Nanobody variants against a Flavobacteriales plasmid stabilization protein

An aspartate on a helix, with a lysine one turn before it and an isoleucine one turn after, marks the site considered here on the target, a plasmid stabilization protein from Flavobacteriales. All structures and binding outcomes below come from a prediction model, and none has been measured.

Target sequence: MEKTIIFSQAFHQSIEELIYVLYAKKYFGFKTDSHAYAQKIYDFISINVTMPNSRKSPFNFQQYGKKYIKYKANSHTTWYIFFDQKGDRFVINYILNNHSQEYPELF

Starting nanobody: QLQLVESGGGLVQAGGSLRLSCTASGSTGTMGWFRQGPGKEREFVAYIEREEGSTYYADSVKGRFTISRDNAKNTLYLQMNSLKSEDTAVYYCAALIDRGLLYGLVWGKGTRVTVSS

Predicted structure:
Amino acid sequence: MEKTIIFSQAFHQSIEELIYVLYAKKYFGFKTDSHAYAQKIYDFISINVTMPNSRKSPFNFQQYGKKYIKYKANSHTTWYIFFDQKGDRFVINYILNNHSQEYPELF
Amino acid sequence: QLQLVESGGGLVQAGGSLRLSCTASGSTGTMGWFRQGPGKEREFVAYIEREEGSTYYADSVKGRFTISRDNAKNTLYLQMNSLKSEDTAVYYCAALIDRGLLYGLVWGKGTRVTVSS
Repeated sequence: MEKTIIFSQAFHQSIEELIYVLYAKKYFGFKTDSHAYAQKIYDFISINVTMPNSRKSPFNFQQYGKKYIKYKANSHTTWYIFFDQKGDRFVINYILNNHSQEYPELF
Repeated sequence: QLQLVESGGGLVQAGGSLRLSCTASGSTGTMGWFRQGPGKEREFVAYIEREEGSTYYADSVKGRFTISRDNAKNTLYLQMNSLKSEDTAVYYCAALIDRGLLYGLVWGKGTRVTVSS
């Protein structure tokens, strides 16, 4: 059975901005490395969002989706991905990391 | 429409080795292995990207398991060495399909691996 993973335009914009910030802060040596890094995040989401380990979004983040998952990319960066699910459809709406201005509000 | 068929599961003694295969009926993007042990939720094991062959492993299998793929045969492999009783599970192959504006995630039916003491 196939599951459908849909990335919203808001998600695409969010991840581009956050990846650019990491590049500007020298987390990557070359810009092409940032594209490869972003692809790893898309792959992680697509593979893992269907797993039963998702968490309920905090109240002030539910506008982005009722559920979220975590991706610990390295010792410095953890990504948080917000989505909604209806049946076999998963709509990925928003992403932030532990360096985002909104991060303290997640707890 | 896309089909994934796993094979190579079976009974093996602790410390032993086993090689799993997964053949796709067509071209895929990223492919991976997941497993579900008795009384547990399905968990990530490893995945491998199509083009550069970059690999990613769960901490519990790193150093013991090796994922690989043969794109000409549309086949994914998992070499499992130094098997432990904790590795007992049904192992599932998964593949991503890029459908333009969305991704499809397709699962196989799984192959059972039992590691005896």

Residues are numbered sequentially along each chain, not by an antibody scheme. Each mutant is built on and compared with the reference, meaning the best design so far.

(1) Thr30Asp changes the binder's first binding loop, CDR1. The starting design cannot be placed reliably on the target, so the threonine's contacts are unknown. In simulations of the complex, the mutant is predicted to bind less favorably than the reference and is dropped. Its placement is also uncertain, leaving the loss unexplained.

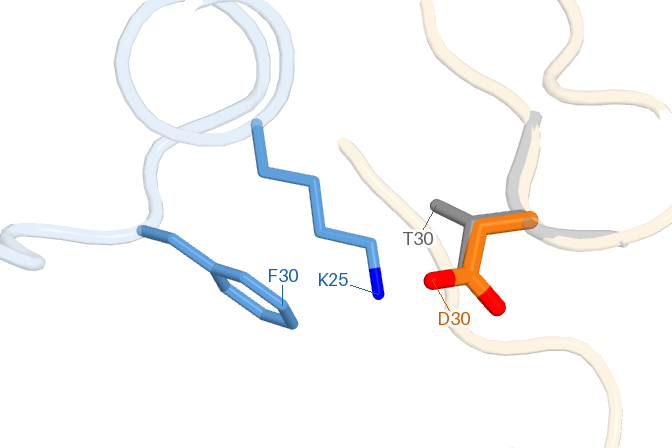
Thr30Asp near target Lys25 and Phe30, with the old binder laid onto the new pose, the old side chain gray, the new one orange and target residues blue. Dashes in these pictures mark polar contacts in a single prediction; the text follows the consensus of the predictions, so the two can differ.

(2) Tyr47Ile replaces an aromatic residue at the start of CDR2, also without assignable contacts. By the model's reckoning, the mutant is about as good a binder as the reference, so tyrosine stays. The isoleucine rests against target Phe44, a hydrophobic contact that brings no evident gain.

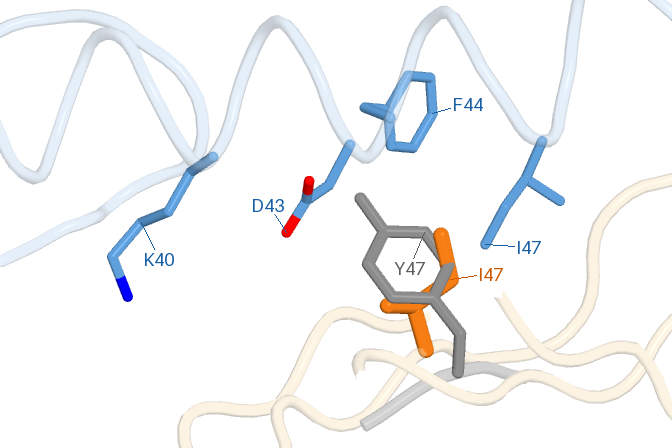
Tyr47Ile with target Lys40, Asp43, Phe44 and Ile47.

(3) Arg99Asn removes a positive charge from CDR3, at a position with no known partner. The edit is predicted to reduce affinity and is not kept. The model finds no dependable binding mode from which to infer a cause.

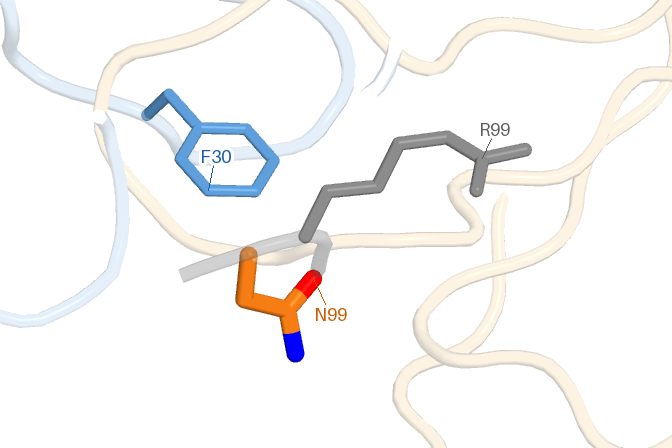
Arg99Asn near target Phe30, with the old binder laid onto the new pose.

(4) Leu102Ile swaps a CDR3 leucine, its contacts undetermined, for an isomer. The mutant shows essentially unchanged predicted binding, and leucine is retained. The isoleucine lies against Ile6 in the target's N-terminal strand.

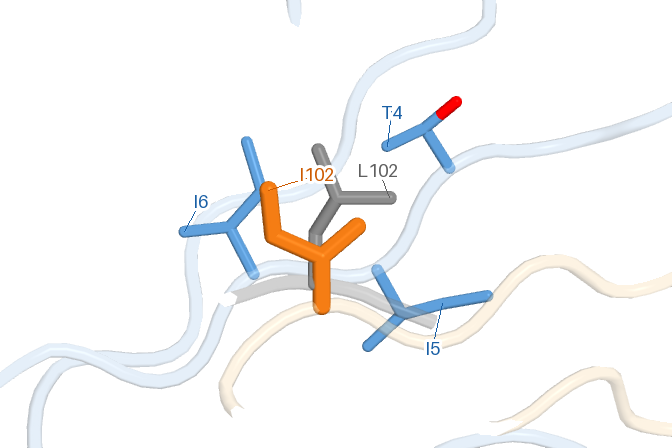
Leu102Ile with target Thr4, Ile5 and Ile6.

(5) Gly104Asn adds a polar side chain in CDR3, where the glycine has no reliably modelled contacts. The mutant is predicted to bind more favorably and becomes the reference. The asparagine hydrogen-bonds to target Glu2 and Thr4 and sits against Glu2. Reaching this strand probably helps, and replacing glycine may also steady the loop.

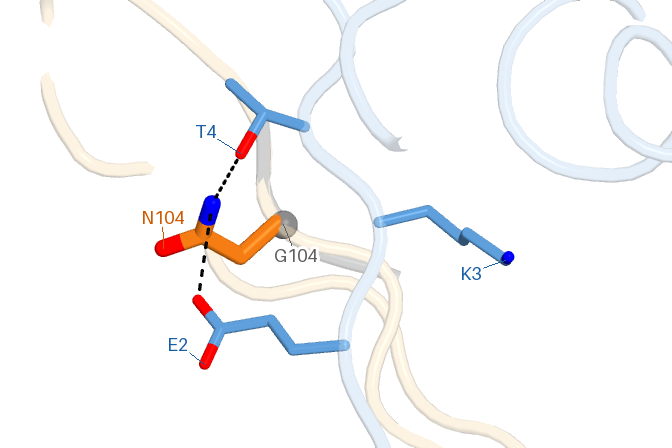
Gly104Asn with target Glu2, Lys3 and Thr4.

(6) Glu52Asp shortens an acidic CDR2 residue that makes no consistent contact with the target. The model rates the mutant a stronger binder, and the edit is carried forward. The aspartate forms a salt bridge with target Lys40, plausibly because the shorter chain holds its charge in a better place. Binder Glu49 and Leu96 also gain contact with target Asp43, and binder Leu105 with target Ile47.

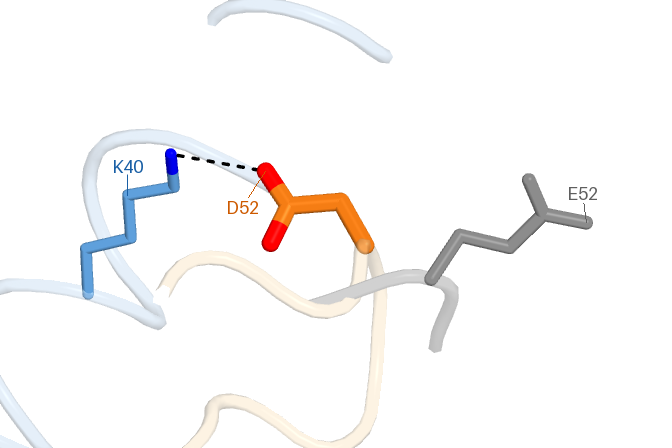
Glu52Asp with target Lys40, the old binder laid onto the new pose.

(7) Glu51Val replaces the neighboring glutamate, which only grazes target Gln39. The edit enhances computed affinity and joins the reference. The valine fits against target Ala36 and Lys40, although binder Leu105 loses contact with target Ile47. A nonpolar group likely suits the alanine methyl and the lysine's hydrocarbon stem.

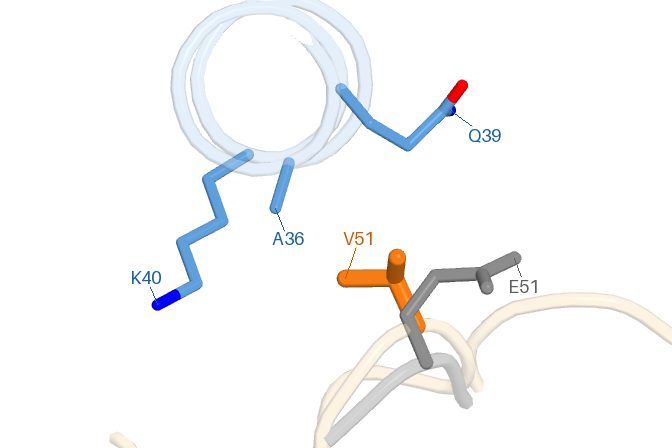
Glu51Val with target Ala36, Gln39 and Lys40.

(8) Tyr103Met alters a CDR3 residue that pairs backbone to backbone with target Ile5, leans on Phe7 and hydrogen-bonds to Gln39. The mutant shows similar modelled binding, so tyrosine remains. Methionine keeps only the backbone bond, suggesting that the main chain matters more here than the ring.

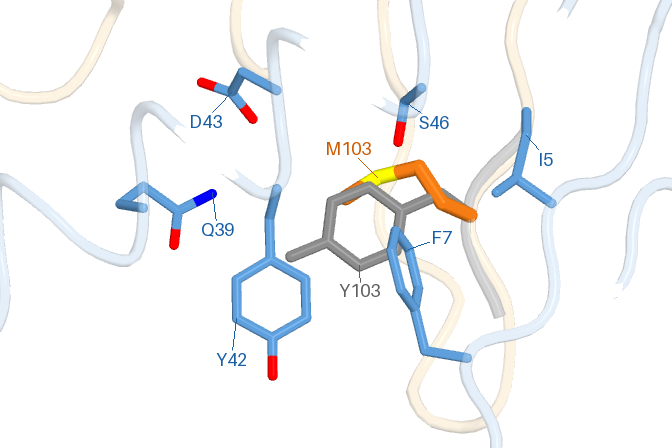
Tyr103Met with target Ile5, Phe7, Gln39, Tyr42, Asp43 and Ser46.

(9) Asn104Tyr puts a ring in place of the amide that hydrogen-bonds to target Glu2 and Thr4. In the modelled complex, the mutant binds about as favorably as the reference, which keeps asparagine. The tyrosine lies against both residues without those bonds, while binder Leu101 gains a backbone bond to target Phe7 and contact with Phe7 and Gln9. These gains may offset the lost bonds.

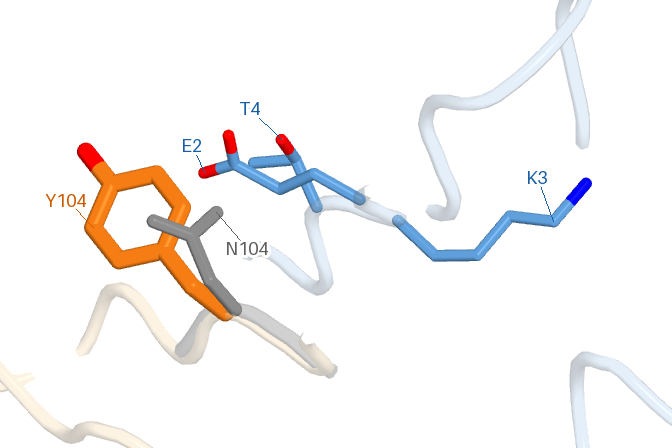
Asn104Tyr with target Glu2, Lys3 and Thr4.

(10) Leu105Tyr enlarges a CDR3 residue that shares a backbone hydrogen bond with target Lys3 and contacts Thr50. By the model's reckoning, the mutant is a far weaker binder, and it is discarded. It no longer has a reliable position on the target. The ring may be too large for the space between strand and helix.

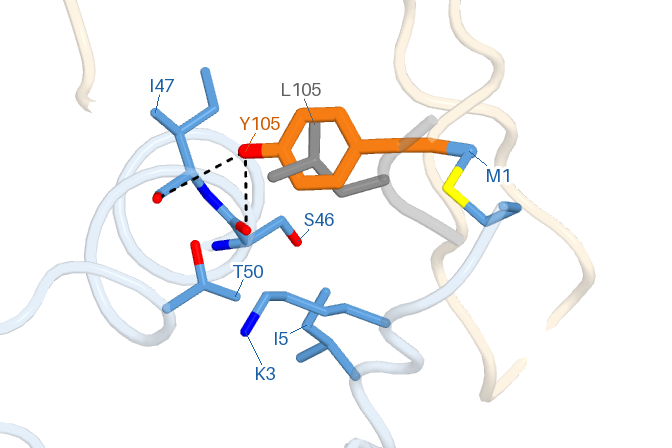
Leu105Tyr with target Met1, Lys3, Ile5, Ser46, Ile47 and Thr50.

(11) Thr30Arg replaces the CDR1 threonine, which in the current reference touches and hydrogen-bonds to target Asp43. The edit sharply reduces predicted affinity and is rejected. The modelled complex becomes uncertain, even though arginine could in principle pair with aspartate. Since Thr30Asp also fares worse, a small, neutral hydrogen-bonding group seems preferable to either charge.

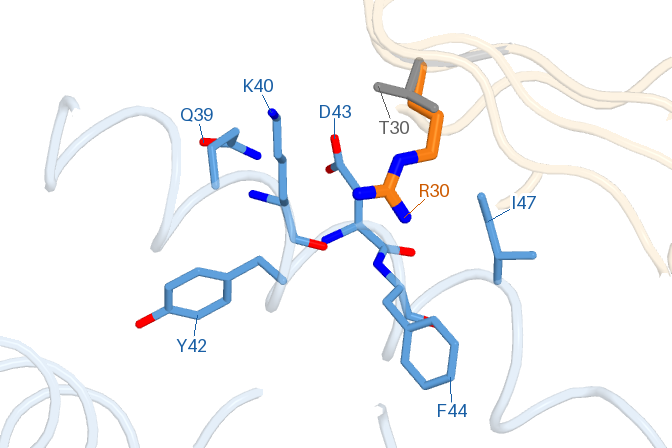
Thr30Arg laid onto the earlier design's pose, with target Gln39, Lys40, Tyr42, Asp43, Phe44 and Ile47.

(12) Val51Ile adds a carbon to the side chain lying against target Ala36 and Lys40. The mutant shows little change in computed binding, and valine stays. The isoleucine keeps Ala36 and trades Lys40 for Gln39, apparently an even exchange.

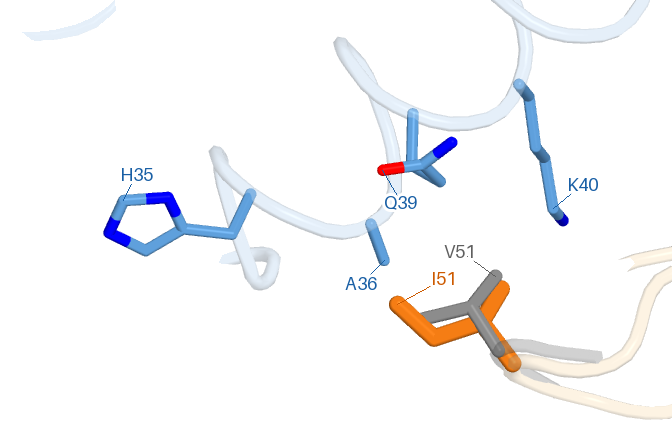
Val51Ile with target His35, Ala36, Gln39 and Lys40.

(13) Tyr47Ser removes the binder ring that now rests on target Ile47. The mutant is predicted to bind much less favorably and is set aside. The model cannot settle on a placement for it. Given that isoleucine is tolerated here in the starting design, the likely need is hydrophobic bulk, which serine lacks.

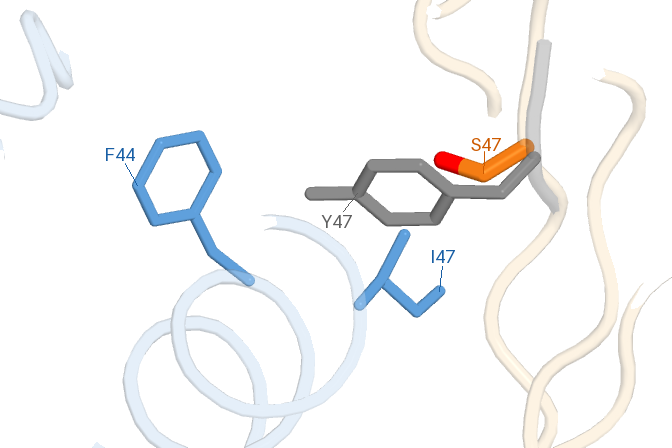
Tyr47Ser with target Phe44 and Ile47.

(14) Leu102Tyr brings an aromatic ring to the position touching target Thr4. The model judges the mutant about as good a binder as the reference, so it is not adopted. The tyrosine reaches target Ile6 as well as Thr4. Target Glu2 gains contact with binder Trp107 but loses it with Asn104 and Val106, including the asparagine's hydrogen bond, so the changes may cancel.

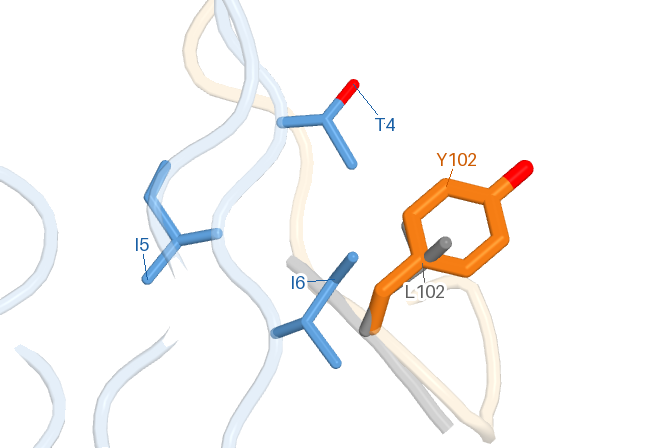
Leu102Tyr with target Thr4, Ile5 and Ile6.

(15) Leu101Ser puts a small polar residue in place of a CDR3 leucine that just brushes target Ile6. The edit is roughly neutral for predicted affinity and is left out. The serine skims target Ile6 and Phe7, and binder Tyr103 gains contact with target Tyr42. The leucine side chain seems to contribute little in this reference.

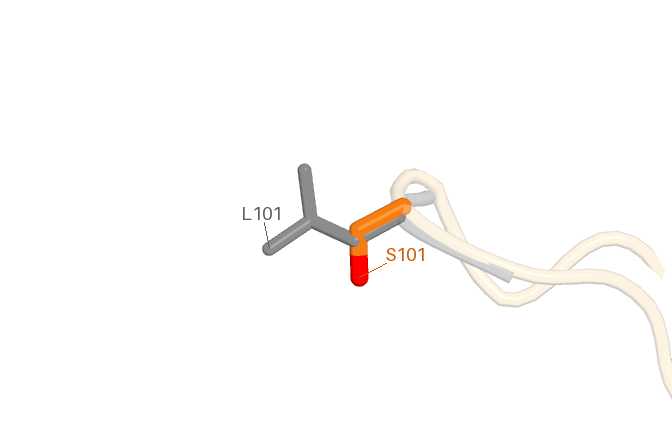
Leu101Ser, with no target residue close enough to be drawn.

(16) Asp98Ile exchanges a CDR3 acid with no persistent target contact for a nonpolar residue. The mutant shows better predicted binding and becomes the reference. The isoleucine makes only glancing contact with target Gln39 and Asp43, but binder Leu101 gains a backbone bond to target Phe7 and settles against Phe7 and His12. The benefit may come from removing a negative charge near Asp43, or from reseating the loop.

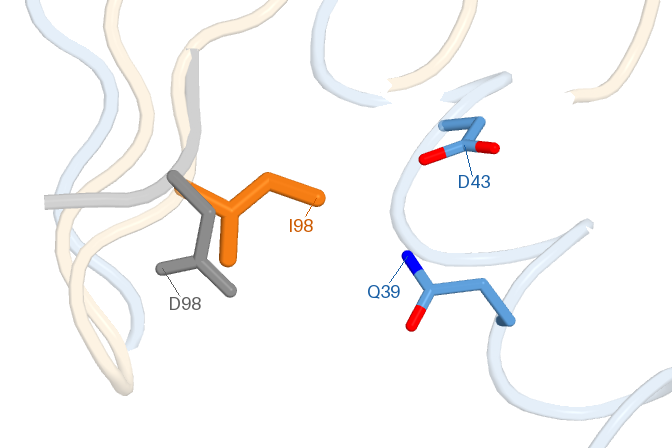
Asp98Ile with target Gln39 and Asp43.

(17) Val51Ile is tried in the reference carrying Ile98, where the valine still meets target Ala36 and Lys40. In the modelled complex, the mutant binds about as favorably as the reference, and valine is kept. The isoleucine again contacts target Ala36 and Gln39, suggesting that either branched side chain serves.

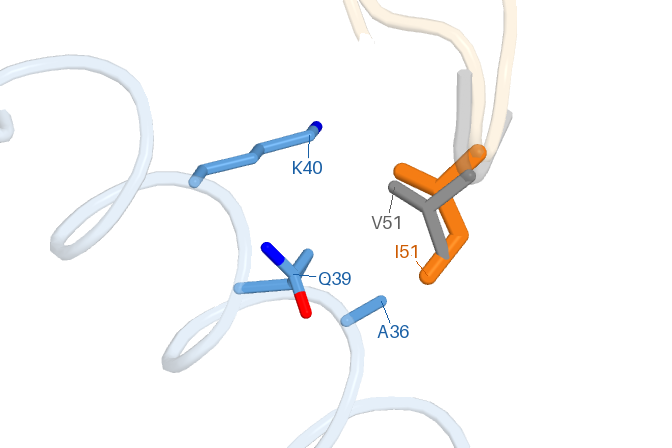
Val51Ile with target Ala36, Gln39 and Lys40.

The top-ranked design is Glu51Val/Glu52Asp/Asp98Ile/Gly104Asn, which is predicted to bind far better than the starting nanobody.

Its sequence: QLQLVESGGGLVQAGGSLRLSCTASGSTGTMGWFRQGPGKEREFVAYIERVDGSTYYADSVKGRFTISRDNAKNTLYLQMNSLKSEDTAVYYCAALIIRGLLYNLVWGKGTRVTVSS

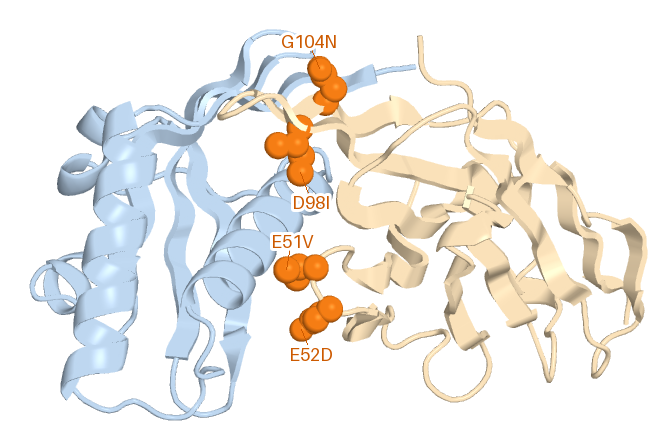
The whole final complex, with the target pale blue, the binder pale orange and the side chains of Glu51Val/Glu52Asp/Asp98Ile/Gly104Asn as orange spheres.

The predictions favor a binder that pairs with the target's N-terminal strand while covering the adjacent helix. Binder Leu101, Tyr103, Leu105 and Trp107 form backbone hydrogen bonds with target Phe7, Ile5, Lys3 and Met1, respectively. This reliance on the main chain may explain why positions 101 to 103 tolerate the replacements tried. Position 104 favors a side chain that reaches target Glu2 and Thr4, with asparagine and tyrosine about equal.

Along the helix, the model favors a small, neutral hydrogen-bonding residue at binder position 30, facing target Asp43, and hydrophobic bulk at 47, facing target Ile47. It also prefers valine or isoleucine at 51 against target Ala36, aspartate at 52 to pair with target Lys40, and isoleucine over aspartate at 98. The changes to avoid in the binder are a charge at 30, a small polar residue at 47, a large ring at 105 and, on the evidence of the starting design alone, asparagine in place of Arg99.